# Designing an antibody against a histidine kinase domain

The target is a Verrucomicrobiota protein containing the dimerisation/phosphoacceptor domain of a signal transduction histidine kinase. The site is a helical surface mixing polar side chains with exposed hydrophobic ones.

Target sequence: MVLPQQPVTLTPEQVAELNRKLSTMRHDINNYLSLMMAAVEMIRLRPEDAARRLATLADQPARISRAMAEFSAEFEKALGIQR

Starting antibody Fv: VH: EVHLVESGGGLVQPGRSLRLSCAASGFTFSDYTSHWVRQAPGKGLEWVSDIEHLYNEKGYADSVKGRFTVSRDNAKNSLYLQMNSLRGEDTAIYYCAKGLTLDFPSWSLSMDVWGQGTTVTVSS VL: DIQMTQSPILLSASVGDRVTITCRASQSIDYLLNWYQQRTNGSPRLLIYAAVLRASGVPSRFSGSGSGTDFTLTINSLQPDDEADYYCQQDKSAPPLTFGAGTRLEIK

Modelled complex:
């Protein structure tokens, strides 16, 4: 990982766009966590549905990782951080 | 014993302003996303605004954006809605509502406790 | 914005009946749908969250089903106190959160 050697300056417009992308990531991750919690509760209520609900539960971690990776890429791009 | 009590409604002329308040008891507003929802006479529910509890991120319906401002005073355990440039279509009962959970599942956008509402009438 | 379409607009039924109210989203909202009850002169009350999970204190005769775009609220063994307006609401996309236009349930 290579950090910038000089101060990084962002315009107000660049700050606003980065903040919007952060908000999108937070919202998306919150949705995926909610789907995981719903799947857990659905299994508790109807154990016979477990196979279907476990598939939903298993799908969410990859979606969370992707949302995090997408924002990390935008953050690094905006601040001149290289991996 | 969770309660929300709205106040500040009234009759006002178009173009004027009102400030609504919502006082919470039995829970701390800073722990939950808080919402304003309105209902025009004889109509359904319309989401107006919210303030997110962790990051204080604010959301607004397009119909009120630029005219209404949501805010929260944690010391007073109170939520506010500043309504400027009021129009006839803003006439409604305004409800304050609490999100379902403390943390970030989207269930914080599910509204499990509602106040009794405060009535705003915008008329000449 | 996600549009929520409820049907029917008006439903009339008798005590003891089983009734269903439907809600359709304009795009997939996974399970991220809530149902509310509002009695005459009352505040809304959360009935169902995550499409299928009953809120605390809600009688078991209320149930929710569906995912994606098509959702159903079912009331088994209708009681007099169930006379109300019912609203669905999506929480997948915000701002804005959006409600259906409502279903009025009348008891004969």
């Amino acid at each position: 990982m290579v950090l910038p050697q000089q101060p990084v300056t962002l315009t107000p417009e660049q700050v606003a766009e980065l903040n919007r992308k952060l908000s999108t990531m937070r919202h998306d991750i919150n949705n995926y966590l909610s789907l995981m919690m719903a799947a857990v509760e659905m299994i508790r209520l109807r154990p016979e549905d477990a196979a279907r609900r476990l598939a939903t539960l298993a799908d969410q971690p990859a979606r969370i990782s992707r949302a995090m990776a997408e924002f990390s890429a935008e953050f690094e791009k905006a601040l001149g951080i290289q991996r | 014993e969770v309660h929300l009590v709205e106040s500040g409604g009234g009759l006002v002329q178009p173009g004027r302003s009102l400030r609504l308040s919502c006082a919470a008891s039995g829970f701390t507003f800073s722990d939950y996303t808080s919402h304003w929802v309105r209902q025009a006479p004889g109509k359904g529910l319309e989401w107006v605004s919210d303030i997110e509890h962790l990051y204080n991120e604010k959301g607004y319906a397009d119909s009120v954006k630029g005219r209404f401002t949501v805010s929260r005073d944690n010391a007073k355990n109170s939520l506010y809605l500043q309504m400027n440039s009021l129009r006839g279509e803003d006439t409604a009962i305004y409800y304050c509502a609490k999100g379902l959970t403390l943390d970030f599942p989207s269930w914080s956008l599910s509204m499990d406790v509602w106040g009794q509402g405060t009535t705003v009438t915008v008329s000449s | 914005d996600i549009q929520m379409t409820q049907s029917p607009i008006l439903l009339s039924a008798s005590v003891g009946d089983r009734v269903t109210i439907t809600c359709r989203a304009s795009q997939s909202i996974d399970y991220l749908l809530n149902w509310y009850q509002q009695r005459t002169n009352g505040s809304p009350r959360l009935l169902i969250y995550a499409a299928v999970l009953r809120a605390s204190g809600v009688p078991s005769r209320f149930s929710g089903s569906g995912s994606g775009t098509d959702f159903t609220l079912t009331i088994n063994s209708l009681q007099p106190d169930d006379e109300a307006d019912y609203y669905c609401q999506q929480d997948k996309s915000a701002p804005p959160l959006t409600f259906g236009a409502g279903t009025r349930l009348e008891i004969k």

Numbering is sequential along each chain, rather than following an antibody scheme. All structures and outcomes here are computed, and none has been confirmed by experiment. Each mutant is compared with the parent sequence, meaning the best design so far.

## 1. Heavy-chain S106G + L109G and light-chain Y31K

Heavy-chain Ser106 contacts target Asn30 and Asn31, and Leu109 grazes target His27. Light-chain Tyr31 rests on target Leu35 and hydrogen-bonds to Arg53. Would these substitutions count as affinity-maturing?

No, predicted affinity stays flat. The glycines contribute little contact, while Lys31 reaches target Met42 but brings positive charge near Arg53. Gains and losses may cancel.

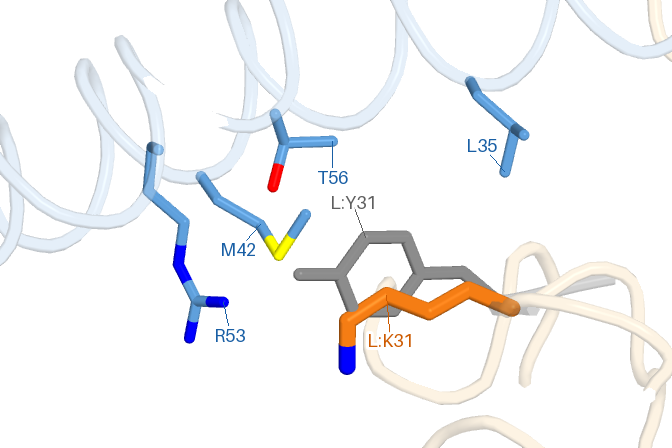
Light-chain Y31K near target Leu35, Met42 and Arg53, with the old side chain gray, the new one orange and target residues blue. These views use one predicted model apiece and draw its polar contacts as dashes; the text goes by what most predictions agree on, which may be fewer bonds.

## 2. Heavy-chain Y55K and light-chain Y31S + D91G

Heavy-chain Tyr55 lies against target Arg26. Light-chain Tyr31 meets target Leu35 and Arg53, and Asp91 brushes target His27 and Asn31. Does this mutant strengthen or weaken the complex?

It greatly weakens the predicted complex, and no reliable binding geometry emerges. Losing the aromatic surfaces and placing lysine beside an arginine are plausible causes.

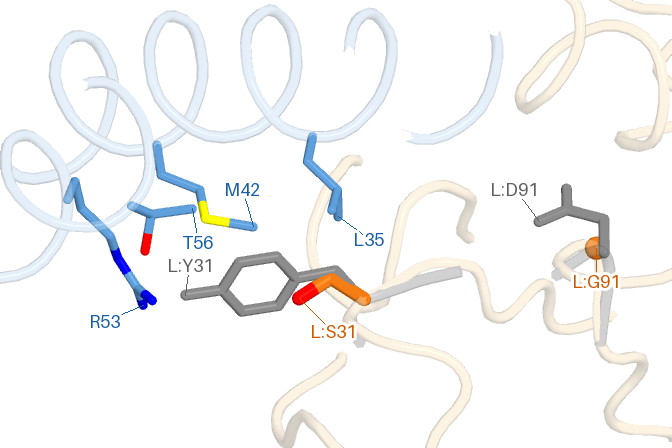
Light-chain Y31S + D91G, overlaid on the parent's pose, with target Leu35, Met42 and Arg53.

## 3. Light-chain Y31L + V52E + A94P

Tyr31 contacts target Leu35 and Arg53, Val52 touches target Met42, and Ala94 skims target His27. If built, would this mutant beat the parent sequence?

Most likely, yes: the predicted gain is large. Leu31 spans target Leu35 and Met42, Glu52 keeps the Met42 contact and adds a salt bridge to Arg53, and Pro94 settles against His27. Hydrophobic and charged groups each appear to find a suitable partner, though no single substitution can take the credit. This mutant becomes the parent sequence.

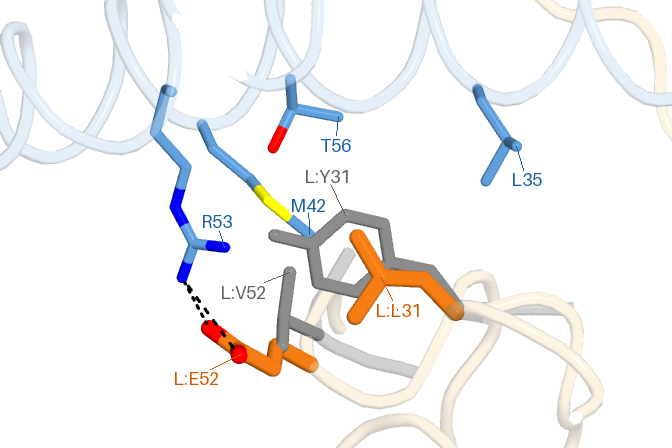
Light-chain Y31L + V52E with target Leu35, Met42 and Arg53.

## 4. Heavy-chain E57L + W107H and light-chain L31W

Heavy-chain Glu57 hydrogen-bonds to target Ser23, and Trp107 leans on target Asn30. Light-chain Leu31 covers target Leu35 and Met42. Hypothetically, would these changes leave the antibody a worse binder or a better one?

A far worse one, by prediction, with no dependable placement on the target. Leucine cannot reproduce the glutamate's hydrogen bond, and tryptophan may crowd light-chain position 31.

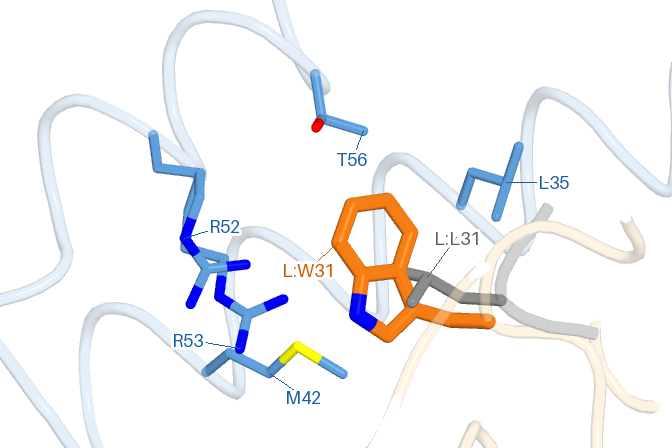
Light-chain L31W with target Leu35, Met42, Arg52 and Arg53.

## 5. Heavy-chain E57H + L102F and light-chain P94M

Heavy-chain Glu57 bonds to target Ser23, and Leu102 touches target Met37. Light-chain Pro94 sits against target His27. Does this mutant improve binding?

No, predicted binding worsens. His57 and Met94 keep their predecessors' partners, but Phe102 loses hold of the target, and heavy-chain Trp107 moves from target Asn30 to Ser34 and Met37. This loop rearrangement may be the cost.

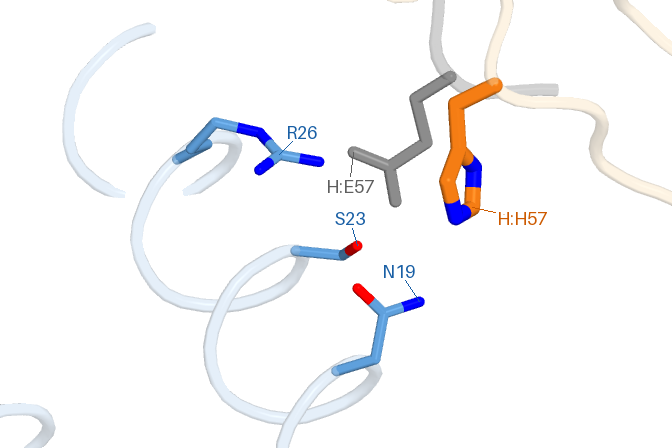
Heavy-chain E57H with target Asn19, Ser23 and Arg26.

## 6. Heavy-chain Y55L and light-chain L32T + P94Y

Heavy-chain Tyr55 meets target Arg26. Light-chain Leu32 nestles against target Asn31 and Leu35, and Pro94 against target His27. Would these substitutions tighten or loosen the grip?

They are predicted to loosen it. Leu55 and Tyr94 retain those contacts, but Thr32 hardly reaches its partners. The shorter, more polar threonine probably covers target Leu35 poorly.

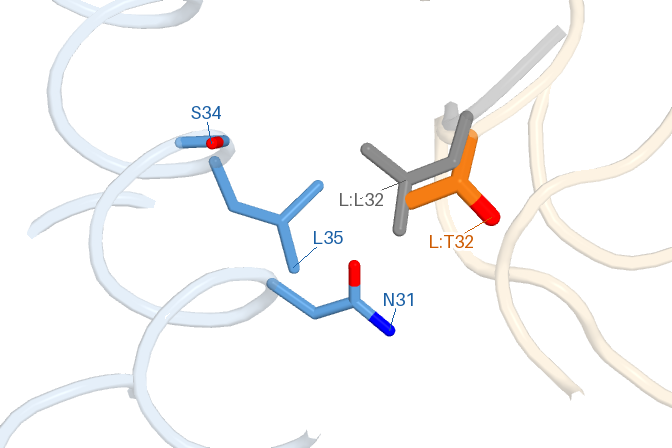
Light-chain L32T with target Asn31, Ser34 and Leu35.

## 7. Heavy-chain F104G + W107T and light-chain D91G

Heavy-chain Phe104 has no lasting target contact in this parent, while Trp107 touches target Asn30. Light-chain Asp91 grazes target His27 and Asn31. Would this mutant mature affinity?

No, computed affinity is about level. The Thr107 backbone hydrogen-bonds to target Ser34, while the glycines stay peripheral and some light-chain contacts lapse. Neither large aromatic side chain seems essential.

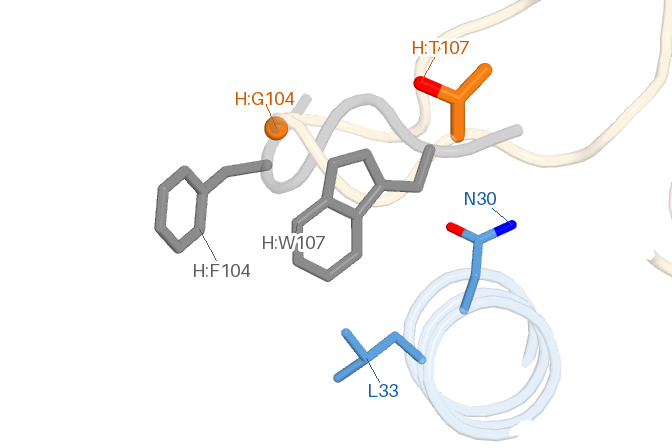
Heavy-chain W107T + F104G with target Asn30 and Leu33.

## 8. Heavy-chain P105V + W107T and light-chain L53Y

Heavy-chain Pro105 touches target Leu33, and Trp107 touches target Asn30. Light-chain Leu53 fits against target Ala38, Glu41 and Met42. Is the complex strengthened or weakened?

It is weakened in the prediction. Val105 meets target Met37, Thr107 makes only glancing contact, and Tyr53 reaches target Ala39 and Arg53 as the antibody shifts. New salt bridges form, but light-chain Asp30, Leu31 and Glu52 lose packing against target Leu35 or Met42, which may matter more.

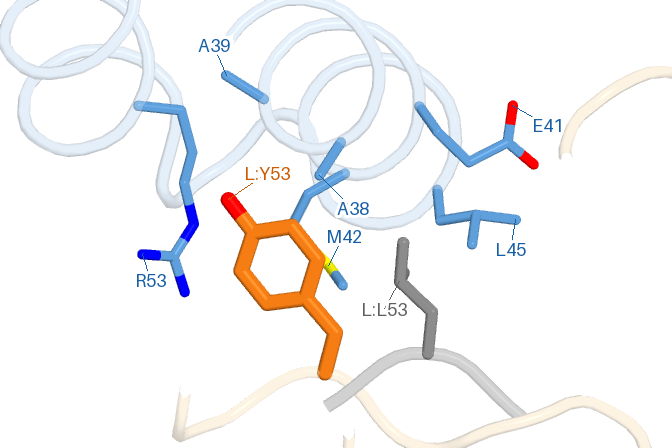
Light-chain L53Y with target Ala38, Ala39, Glu41, Met42 and Arg53.

## 9. Heavy-chain E57P + L102G and light-chain L31K

Heavy-chain Glu57 bonds to target Ser23, and Leu102 contacts target Met37. Light-chain Leu31 spans target Leu35 and Met42. If built, would this mutant outperform the parent sequence?

Probably not; it is predicted to fall far short. All of those contacts vanish, and Lys31 sits near the like-charged target Arg53. Lysine was tolerated here in mutant 1, so the damage may reflect the other substitutions or the loss of leucine's fit.

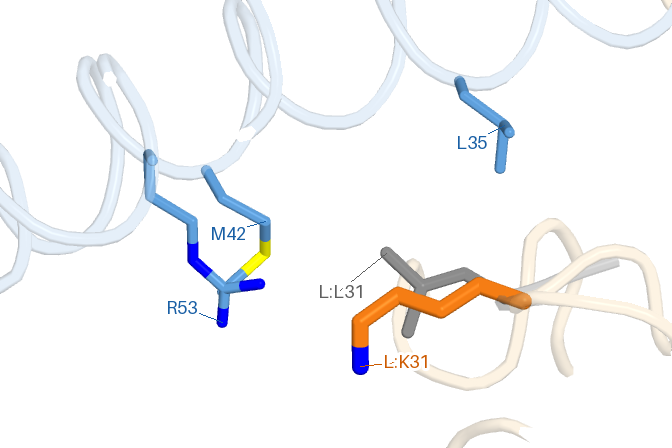
Light-chain L31K with target Leu35, Met42 and Arg53.

## 10. Heavy-chain W107G and light-chain K92Y + P94R

Heavy-chain Trp107 contacts target Asn30. Light-chain Lys92 bonds through its backbone to target His27 and Asn31, with its charge near Arg63, and Pro94 touches target His27. Would these substitutions help or hinder binding?

Neither, according to the prediction. Tyr92 keeps the backbone bonds and removes the charge opposition, while Gly107 and Arg94 only brush the target. Backbone bonding probably explains the tolerance at position 92.

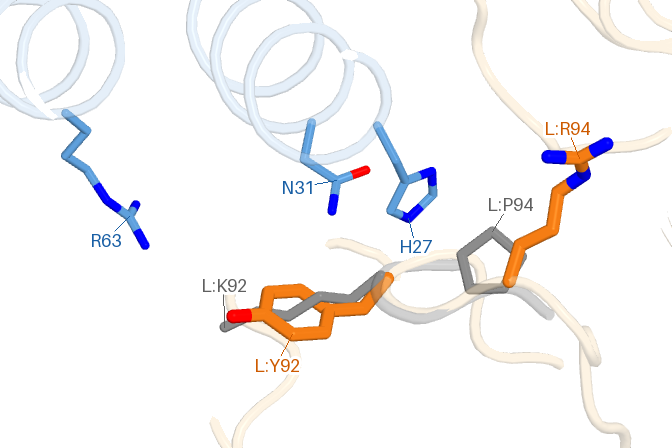
Light-chain K92Y + P94R with target His27, Asn31 and Arg63.

## 11. Heavy-chain L109E and light-chain L53R + D91N

Heavy-chain Leu109 makes no consistent contact. Light-chain Leu53 covers target Ala38, Glu41 and Met42, and Asp91 skims target His27 and Asn31. Do these substitutions improve binding?

No, modelled binding is worse. Glu109 hydrogen-bonds to target His27, and the Asn91 backbone to target Asn31. However, light-chain Arg53 retains only target Glu41, and light-chain Leu31 and Glu52 also leave target Met42. Added polar bonds apparently fail to repay the lost hydrophobic packing.

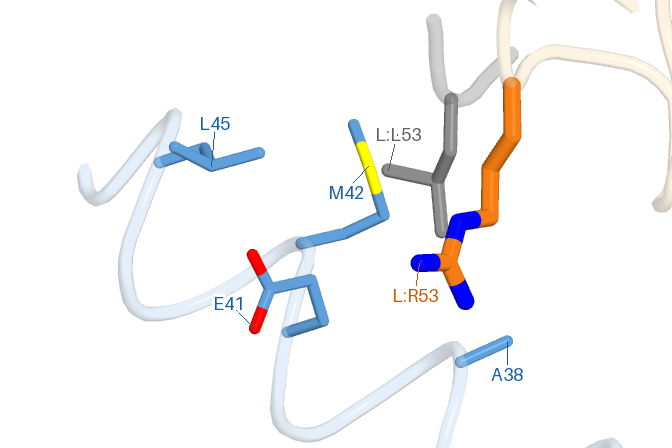
Light-chain L53R with target Ala38, Glu41, Met42 and Leu45.

## 12. Heavy-chain D103G + S106I + W107T

Asp103 and Ser106 have no persistent target contact in this parent, and Trp107 rests on target Asn30. Would this mutant tighten or loosen the grip?

It is expected to tighten it. Ile106 lies across target Leu33, Ser34 and Met37, the Thr107 backbone bonds to target Asn30, and heavy-chain Leu102 gains target Ser34. Gly103 stays out of contact. Isoleucine's hydrophobic coverage is a likely contributor, though it is not tested alone. This mutant becomes the parent sequence.

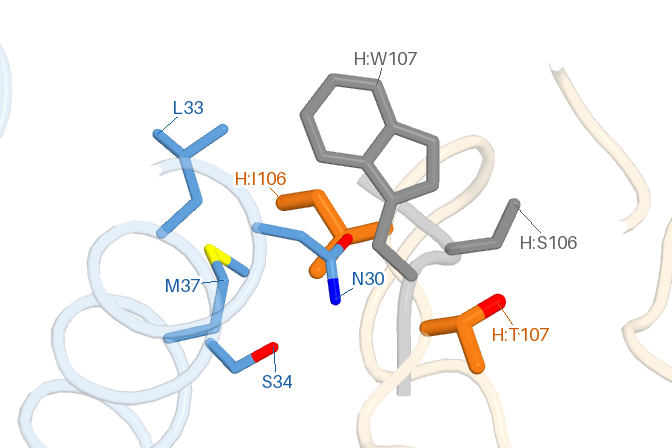
Heavy-chain W107T + S106I with target Asn30, Leu33, Ser34 and Met37.

## 13. Heavy-chain Y55G + L102N and light-chain L32H

Heavy-chain Tyr55 contacts target Arg26, and Leu102 contacts target Ser34 and Met37. Light-chain Leu32 meets target Asn31 and Leu35. Would these changes be affinity-maturing?

No, predicted affinity erodes sharply. His32 keeps its partners, but Gly55 and Asn102 disengage, and light-chain Lys92 loses its backbone bonds. Stripping nonpolar surface from the heavy chain probably contributes.

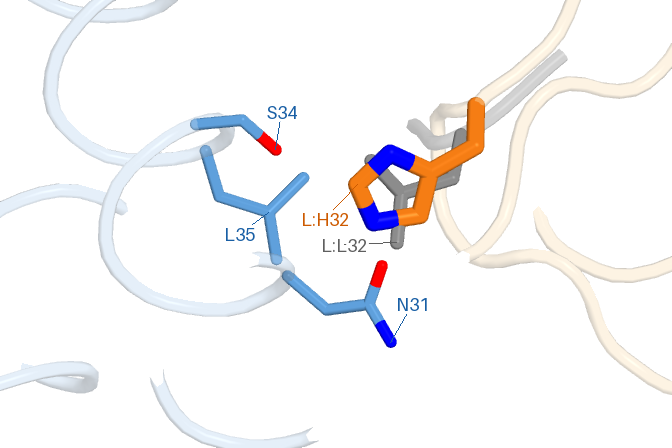
Light-chain L32H with target Asn31, Ser34 and Leu35.

## 14. Heavy-chain Y55E and light-chain D30E + P94Y

Heavy-chain Tyr55 lies along target Arg26. Light-chain Asp30 touches target Leu35 and forms a salt bridge with Arg63, while Pro94 meets target His27. Does this mutant strengthen or weaken the complex?

It substantially weakens the modelled complex. Glu30 and Tyr94 preserve those contacts, but Glu55 fails to engage target Arg26 despite its opposite charge. Heavy-chain Leu102 and Ile106 also lose packing. The arginine may prefer a flat ring at position 55.

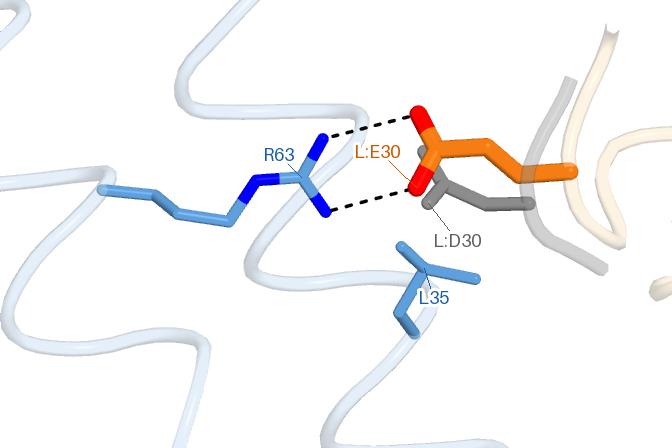
Light-chain D30E with target Leu35 and Arg63.

## 15. Heavy-chain T107L + L109K and light-chain L32D

The heavy-chain Thr107 backbone bonds to target Asn30, and Leu109 grazes target His27. Light-chain Leu32 contacts target Asn31 and Leu35. If built, would this mutant beat the parent sequence?

Probably not; the predicted shortfall is large. Leu107 takes up target Leu33 and Met37 as heavy-chain Ile106 loses Leu33 and Ser34. Lys109 and Asp32 hydrogen-bond to target Asn31, but light-chain positions 31 and 32 release target Leu35. Uncovering that leucine is a likely penalty.

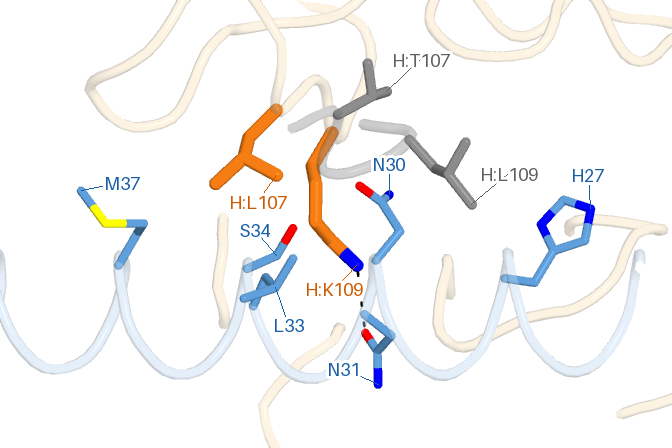
Heavy-chain T107L + L109K with target Asn30, Asn31, Leu33, Ser34 and Met37.

## 16. Heavy-chain Y55F + L102Y and light-chain P94R

Heavy-chain Tyr55 meets target Arg26, and Leu102 meets target Ser34 and Met37. Light-chain Pro94 touches target His27. Would this mutant bind more strongly or more weakly?

Neither, as computed. Phe55 and Arg94 keep the same partners, suggesting that the tyrosine hydroxyl at 55 is dispensable. Tyr102 extends to target Ala38 and Glu41, and the contacts do not explain why this brings no net gain.

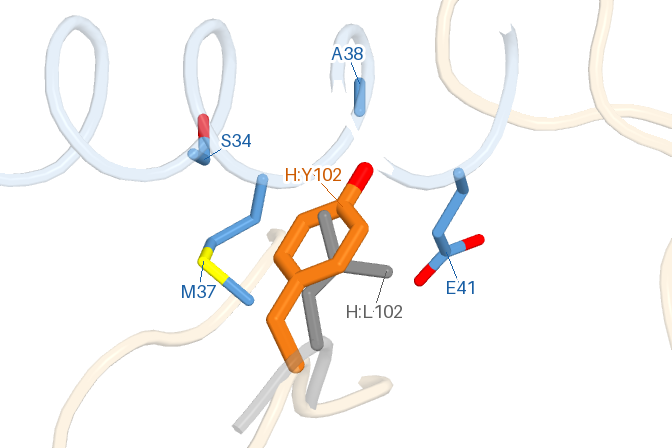
Heavy-chain L102Y with target Ser34, Met37, Ala38 and Glu41.

## 17. Heavy-chain Y55F and light-chain D91S + K92H

Heavy-chain Tyr55 contacts target Arg26. Light-chain Asp91 brushes target His27 and Asn31, while Lys92 bonds to them through its backbone and lies near target Arg63. Do these substitutions improve binding?

No, the predicted effect is roughly neutral. Phe55, Ser91 and His92 reproduce the packing and backbone bonds. Relieving the charge opposition with target Arg63 again brings no evident benefit.

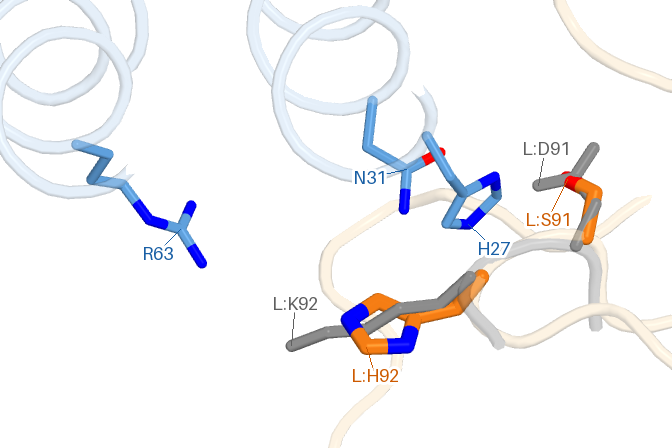
Light-chain K92H + D91S with target His27, Asn31 and Arg63.

## What this target wants from a binder

The best design is mutant 12, carrying heavy-chain D103G + S106I + W107T and light-chain Y31L + V52E + A94P. It is predicted to bind far better than the starting antibody, with moderate confidence in the modelled interface.

Final sequence: VH: EVHLVESGGGLVQPGRSLRLSCAASGFTFSDYTSHWVRQAPGKGLEWVSDIEHLYNEKGYADSVKGRFTVSRDNAKNSLYLQMNSLRGEDTAIYYCAKGLTLGFPITSLSMDVWGQGTTVTVSS VL: DIQMTQSPILLSASVGDRVTITCRASQSIDLLLNWYQQRTNGSPRLLIYAAELRASGVPSRFSGSGSGTDFTLTINSLQPDDEADYYCQQDKSPPPLTFGAGTRLEIK

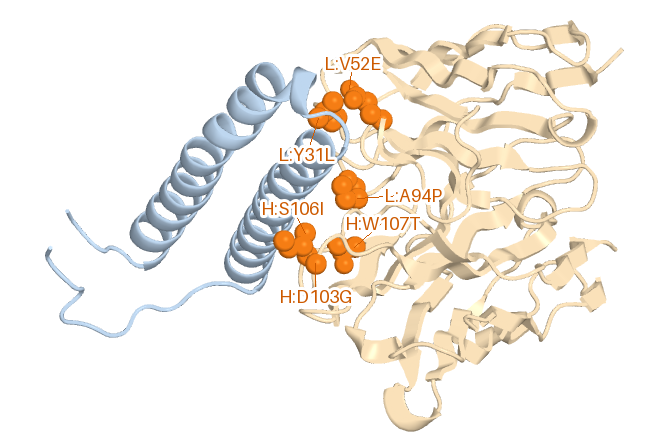
The final complex, with the target pale blue, the antibody pale orange and side chains that differ from the start as orange spheres.

Because the substitutions come in groups, preferences at single positions remain inferences. Above all, the predictions favor covering the target's hydrophobic patches. Leucines at light-chain 31, 32 and 53 cover target Leu35, Ala38 and Met42. Heavy-chain Ile106, with leucine or tyrosine at 102, covers the patch around target Leu33 and Met37.

Around this core, they favor an aromatic ring at heavy-chain 55 against target Arg26, and glutamate at heavy-chain 57 for target Ser23 and Arg26. Acidic side chains at light-chain 30 and 52 pair with target Arg63 and Arg53, respectively. Heavy-chain 107 and light-chain 92 hydrogen-bond through the backbone, and 92 accepts varied side chains. Proline or arginine at light-chain 94 suits target His27.

The predictions disfavor removing the ring at heavy-chain 55, placing polar residues at light-chain 32, and replacing the leucines at light-chain 31 or 53 with bulky or positively charged residues. They also argue against adding hydrogen bonds or salt bridges at the expense of packing against target Leu35 and Met42.